Side-chain chemistry of a minibinder against a PilZ domain-containing protein

This site on a PilZ domain-containing protein from Pseudomonadota mixes hydrophobic side chains with polar and charged ones across strands, loops and a helix. A binder must cover the former without leaving the latter short of water or hydrogen-bond partners.

Target sequence: MTNSSVERRKKTRLQCSEGFSASKLNNGTNEFELTSINYTHDGIALFKPQPLPDIDQFEISFDYVLDGETVRIERLPCAIVHVHDSDEGVMYGAAFKLEETSAKQIEDLIRIEEDIALKASMIV

Starting 68-residue binder: SIREEKERAKQELLELAEESGDPEDQEDVLMFLQFFAINMEPNEEGIRLMIRIMKVFMEAIEEKRRQQ

Structure prediction before any mutation:
């Protein structure tokens, strides 16, 4: 029996935010969860309601659901290259360090970018 | 409603990006909106977060224009 909260929680959680919504930054000591707001194969835009601590280097992890398959990016080295601080929160631009990344992981980053571009071309 | 508030914020963001005269702002806003459309509309808490993100985006565009 389908009800509002119980039955749809498993499907809705996958549908609402599990595609590509949350990214985890790790600085070796702490882990922070941020909202992913834009993506290319060489960088990602992120949002957090509260500022990150003053840290130079991060590793980022996130999942992307591609036609029912989960593509996982784990502990990808990145650097924060842009920051916009606002009363509503902080927007970050992170650049991936692709020279430190395996060929398979780079291929996966490109697959994600191609899928986003394909789906974006269908919206218009 | 929260969905109506989201649509108003989205329209305001699109208008601000267009008024900026910077094609990079327009492209960034479109990529953001397409990204959210592709990844499914979140629950009510996610919609509220999206509205907050759109407000930060608008403020960033306004700040850049003010510096010119």
């Amino acid at each position: 029996m389908t009800n509002s909260s119980v039955e749809r929680r498993k499907k809705t959680r996958l549908q609402c935010s599990e595609g590509f919504s949350a990214s985890k930054l790790n600085n070796g000591t702490n882990e922070f969860e941020l909202t992913s707001i834009n993506y290319t194969h060489d960088g990602i835009a992120l949002f957090k309601p509260q500022p990150l601590p003053d840290i130079d280097q991060f590793e980022i992890s996130f999942d992307y659901v591609l036609d029912g398959e989960t593509v996982r990016i784990e502990r990808l080295p990145c650097a924060i290259v842009h920051v916009h601080d606002s009363d509503e929160g902080v927007m970050y631009g992170a650049a991936f360090k692709l020279e430190e990344t395996s060929a398979k992981q780079i291929e996966d980053l490109i697959r994600i970018e191609e899928d986003i571009a394909l789906k974006a071309s269908m919206i218009v | 409603s929260i969905r109506e508030e989201k649509e108003r914020a989205k329209q305001e963001l699109l208008e601000l990006a267009e008024e900026s005269g910077d094609p990079e702002d327009q492209e960034d806003v479109l990529m953001f909106l397409q990204f959210f459309a592709i990844n499914m509309e979140p629950n009510e808490e996610g919609i509220r977060l999206m509205i907050r993100i759109m407000k930060v985006f608008m403020e960033a565009i306004e700040e850049k224009r003010r510096q010119q």

All structures here were predicted, and the binding outcomes were computed from them rather than measured.

The first mutant combined F35N, L49P, E59G and A60E. Binder Phe35 had lain against target Phe20, Ser36, Ile37 and Ile116, Leu49 against target Thr35 and Phe47, Glu59 against target Ser86, and Ala60 against target His84. Predicted affinity fell sharply from the start, and no reliable pose emerged. Lost aromatic packing and a proline within helix 3 were plausible causes.

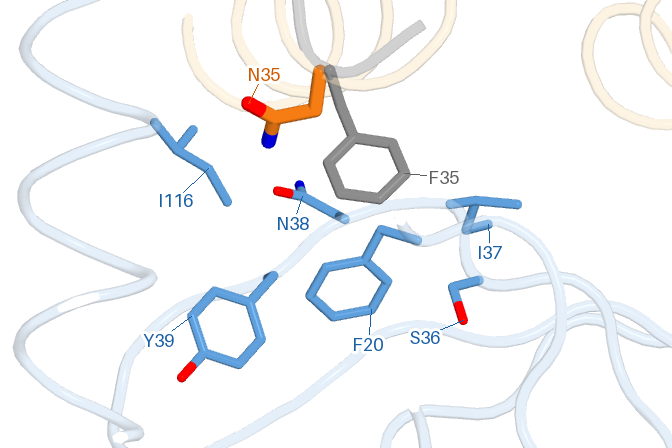
F35N, overlaid on the earlier pose near target Phe20 and Ile37, with the old side chain gray, the new one orange and target residues blue. These views use one predicted model apiece and draw its polar contacts as dashes; the description keeps to bonds found in a majority of the models.

N43T and F57Y changed binder Asn43, which had no steady contact, and Phe57, which rested on target Met91. This mutant was expected to bind more strongly than the start and became the best design so far. Tyr57 kept that contact, and binder Asn39 gained a hydrogen bond to the backbone of target Phe20. Neither mutation could be credited alone.

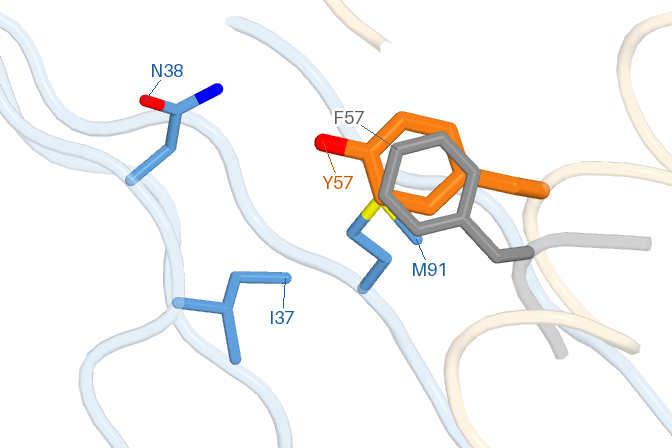
F57Y beside target Ile37, Asn38 and Met91.

I38F and Y57F came next. Binder Ile38 had touched target Ile116, Lys119, Ala120 and Ile123, and Tyr57 target Met91. The modelled grip was looser than that of the best design so far. Phe38 lost target Ile116 and Ala120, and Phe57 only grazed the target. The ring at 38 may have fitted the target helix poorly.

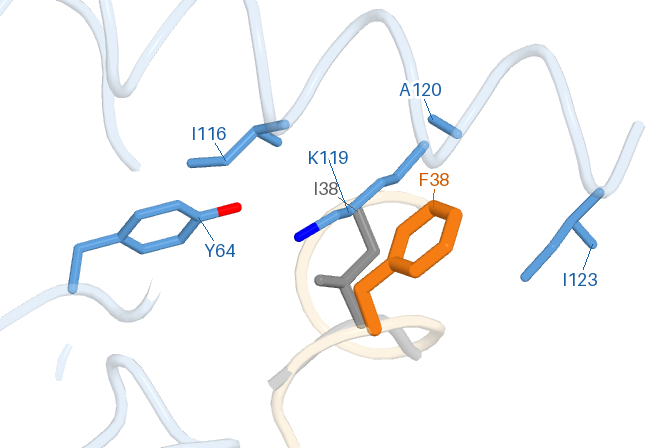
I38F with target Ile116, Lys119, Ala120 and Ile123.

L49Y and R52L replaced binder Leu49, on target Thr35 and Phe47, and Arg52, which held target Glu88 by a salt bridge and a hydrogen bond to its backbone. The prediction was a loss of affinity. Tyr49 added a hydrogen bond to target Thr35, but probably could not repay the two polar links that Leu52 gave up.

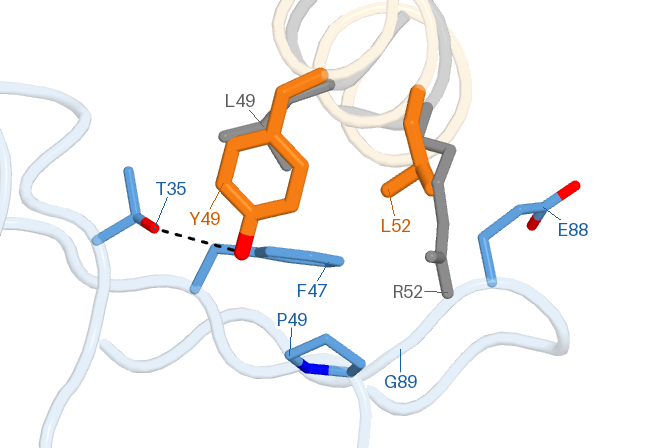
L49Y and R52L near target Thr35, Phe47 and Glu88.

E41Q and K55P altered binder Glu41, next to target Gln15, and Lys55, next to target Glu88. Set against the best design so far, computed binding was far inferior, with no dependable pose. Proline lacks the amide hydrogen that a helix uses, so it may have disrupted helix 3.

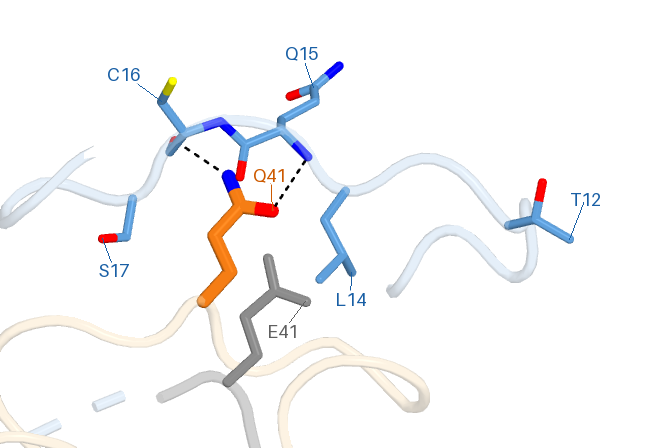
E41Q near target Gln15 and Ser17.

L49I and Y57W changed the binder residues lying on target Thr35 and Phe47, and on target Met91, respectively. Predicted affinity worsened. Ile49 kept only target Phe47, Trp57 stayed on target Met91, and binder Phe35 lost target Tyr39. Either the branched isoleucine or the bulky indole could have shifted the fit.

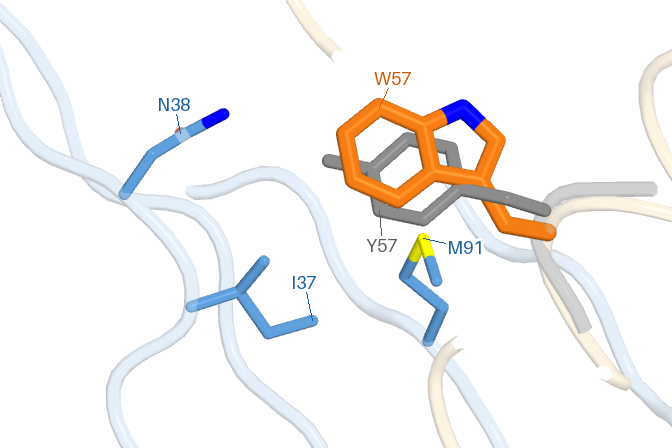
Y57W beside target Ile37, Asn38 and Met91.

G46N and I53V involved binder Gly46, without a lasting contact, and Ile53, on target Ile37 and Phe47. Predicted affinity increased, and both mutations were carried forward. Val53 reached the same partners with a smaller side chain, and Asn46 made no steady contact. The contacts did not explain the gain.

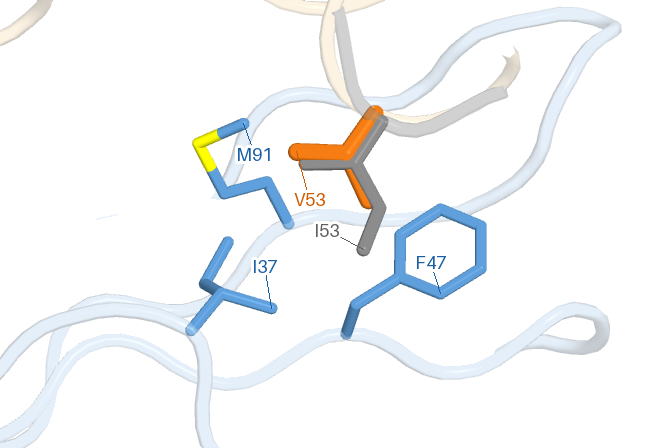
I53V with target Ile37, Phe47 and Met91.

I38W and E63T replaced binder Ile38, on target Ile116, Lys119 and Ala120, and Glu63, which brushed target His84. Much weaker binding was expected than for the best design so far. Trp38 hydrogen-bonded to target Tyr64 but, like Phe38, left target Ile116 and Ala120, while Thr63 remained marginal. This again suggested that large rings sat badly at 38.

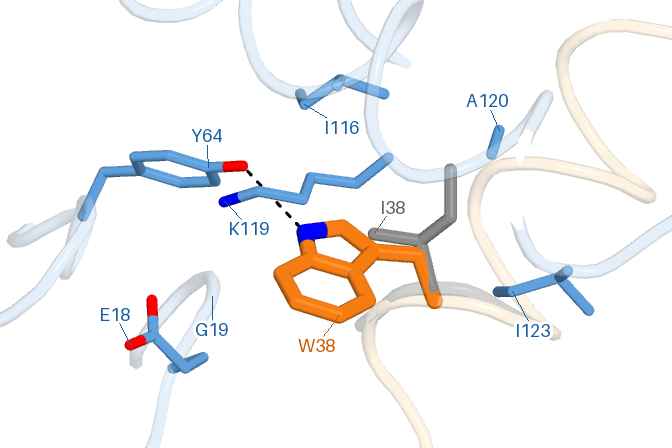
I38W among target Tyr64, Ile116, Lys119 and Ala120.

M31G, E41A, V56I and E63D came together. Binder Met31 and Glu63 had only skimmed the target, Glu41 had touched target Glu18, and Val56 target His84, Ser86 and Met91. The modelled grip tightened, making this the best design so far. Ile56 additionally reached target Phe47, Glu88 and Gly89. Binder Tyr57 and Glu59 gained hydrogen bonds to target Asn38 and His84, respectively, although binder Arg52 lost its salt bridge. Fuller packing by isoleucine's extra carbon may have helped, but no mutation was isolated.

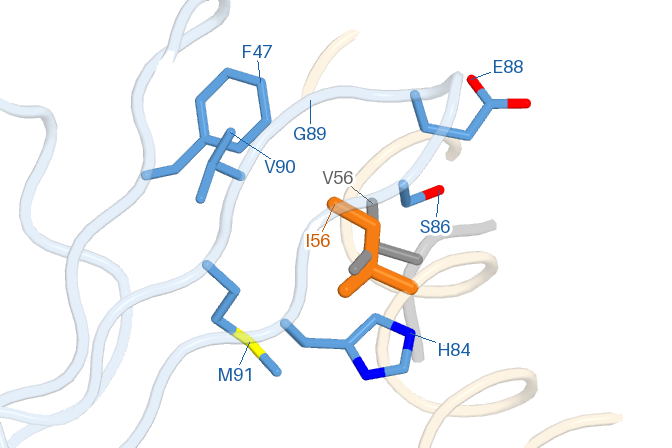
V56I among target Phe47, His84, Ser86, Glu88 and Met91.

D28T and Y57R changed two binder residues hydrogen-bonded to target Asn38, Asp28 doing so through its backbone. A large loss of affinity was predicted. Both bonds disappeared, though Arg57 still touched target Met91. A flexible, charged chain was probably a poor substitute for a ring beside methionine.

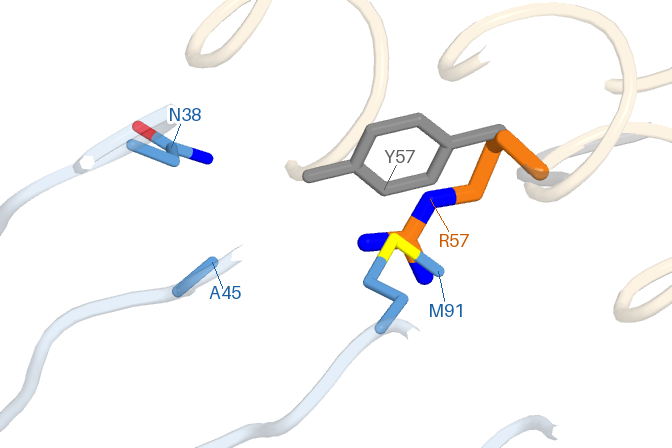
Y57R near target Asn38, Ala45 and Met91.

A41G and L49I altered binder Ala41, on target Glu18, and Leu49, on target Phe47. Computed binding was about level with the best design so far, which was retained. Gly41 lost its contact, while Ile49 kept its own. This tolerance hinted that tryptophan had been the costlier half of the earlier L49I and Y57W pair.

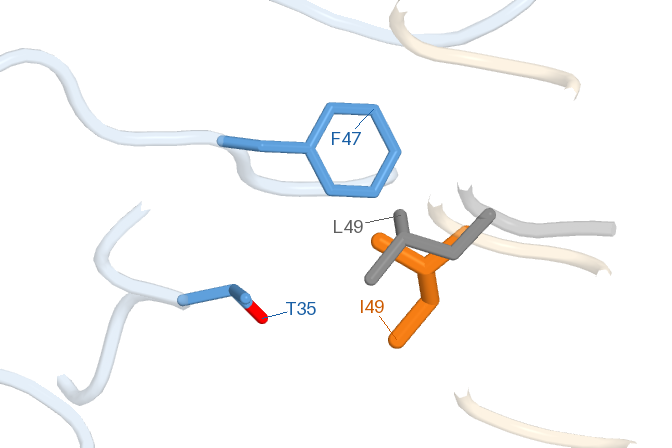
L49I beside target Thr35 and Phe47.

F32L and M40F replaced binder Phe32, on target Ile37, and Met40, whose backbone bonded to that of target Ser17. Predicted affinity improved, and both were kept. Leu32 stayed on target Ile37 and formed a backbone hydrogen bond to target Asn38, while Phe40 settled on target Thr35. Binder Phe35 gained target Ile116, and binder Phe36 target Ile37. The smaller leucine may have let these neighbouring rings approach, though Phe40 could also have contributed.

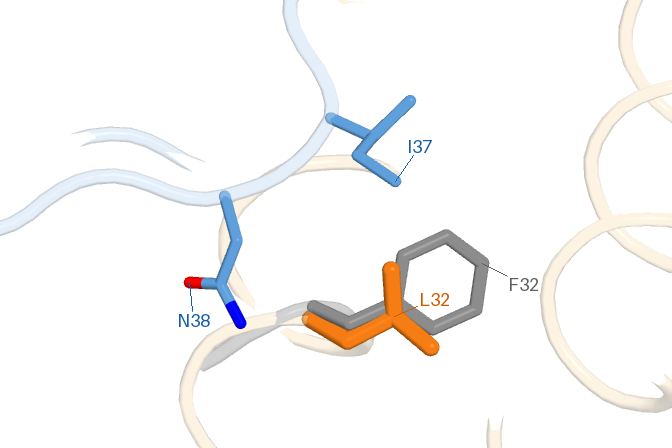
F32L with target Ile37 and Asn38.

L32A and F35A changed binder Leu32, on target Ile37, and Phe35, which spanned target Phe20, Ser36 to Tyr39, and Ile116. Predicted affinity dropped steeply. Both alanines scarcely reached the target, and binder Asp28 and Tyr57 lost their bonds to target Asn38. Hydrophobic bulk here probably also held nearby polar groups in position.

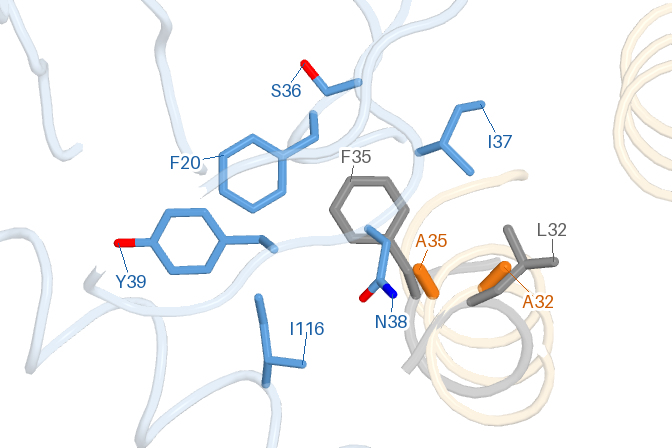
F35A and L32A near target Phe20, Ile37, Asn38 and Ile116.

F35M, R52P, V53L and E59F followed. Binder Phe35 had covered that same patch, Arg52 had bonded to target Glu88, Val53 had touched target Ile37 and Phe47, and Glu59 had bonded to target His84 and Ser86. The mutant was expected to bind far more weakly and could not be placed reliably. Another proline in helix 3 was a likely cause, though inseparable from the other mutations.

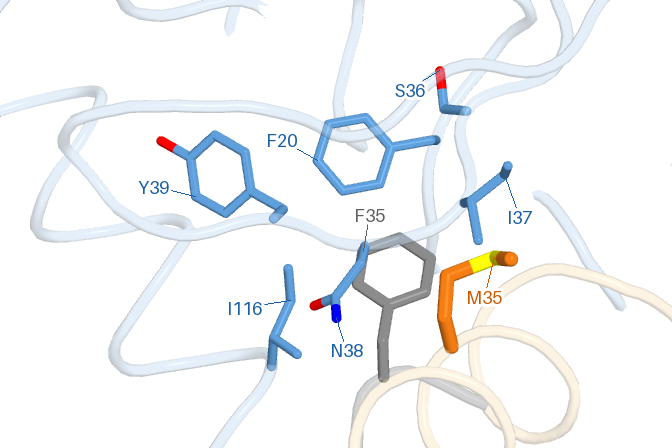
F35M with target Phe20, Ile37 and Ile116.

F36L and Y57F altered binder Phe36, on target Ile37, and Tyr57, on target Met91 and bonded to target Asn38. The modelled grip became much looser. Leu36 made only glancing contact, and Phe57, lacking the hydroxyl, kept the packing but not the bond. Binder Asp28 also released target Asn38. Both mutations could have mattered.

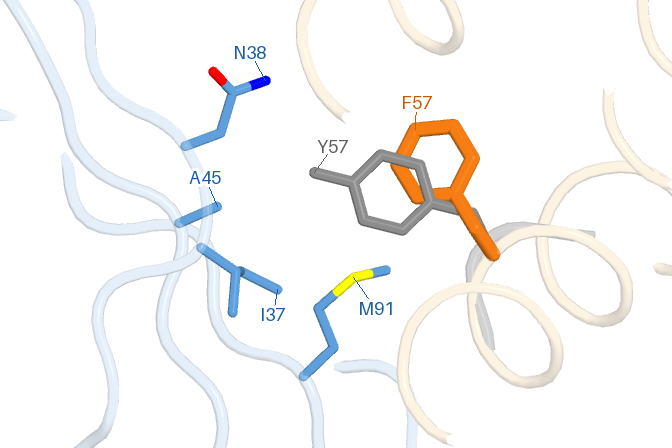
Y57F beside target Ile37, Asn38 and Met91.

F35L, I56V, E59S and D63E changed binder Phe35, on the patch around target Phe20, and binder Ile56, Glu59 and Asp63, whose contacts all included target His84. A loss of affinity was predicted. Leu35 no longer reached target Ser36, Tyr39 or Ile116, Val56 lost target His84, Ser86 and Met91, and Ser59 lost the bond to target Ser86. Glu63 stayed on target His84. The three smaller side chains probably covered too little surface.

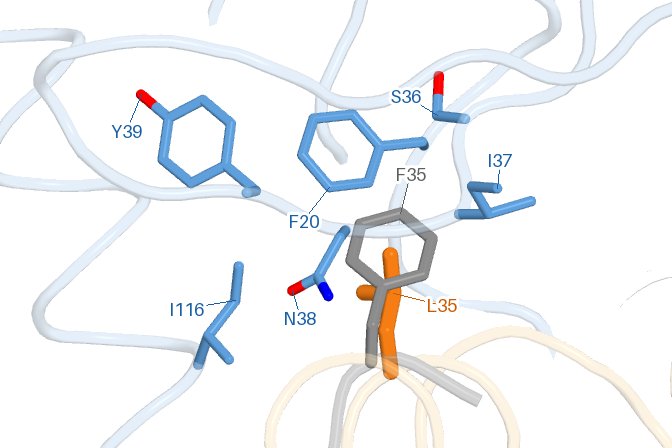
F35L with target Phe20, Ile37, Tyr39 and Ile116.

The best design overall carried M31G, F32L, M40F, E41A, N43T, G46N, I53V, V56I, F57Y and E63D. It had a confidently modelled interface and far stronger predicted binding than the start.

Final sequence: SIREEKERAKQELLELAEESGDPEDQEDVLGLLQFFAINFAPTEENIRLMIRVMKIYMEAIEDKRRQQ

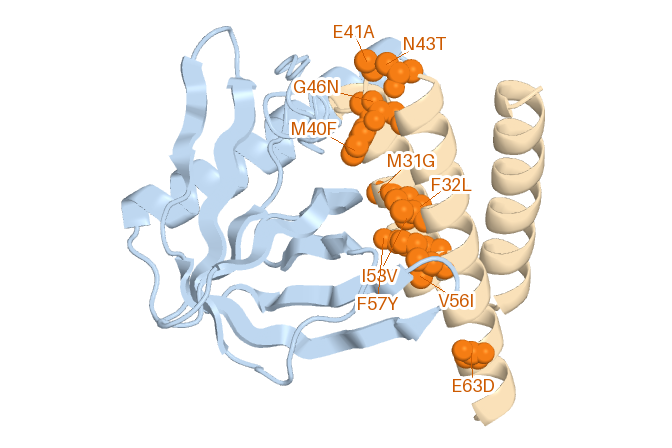
The final complex, with the target pale blue, the binder pale orange and side chains that differ from the start as orange spheres.

Since every mutant carried several mutations, the preferences at single positions remained inferences. On binder helix 2, the predictions favored phenylalanine at 35, spanning target Phe20, Ile37 and Ile116, with Leu32 and Phe36 beside it on target Ile37 and an aliphatic Ile38 against the target helix. On binder helix 3, they favored leucine or isoleucine at 49, Val53 and Ile56 around target Phe47, and a tyrosine at 57 to both cover target Met91 and bond to target Asn38. Polar binder residues Arg52 and Glu59 suited target Glu88, His84 and Ser86. The predictions argued against proline in helix 3, large rings at 38, smaller side chains at 35, 36 or 56, and replacing the binder's Tyr57.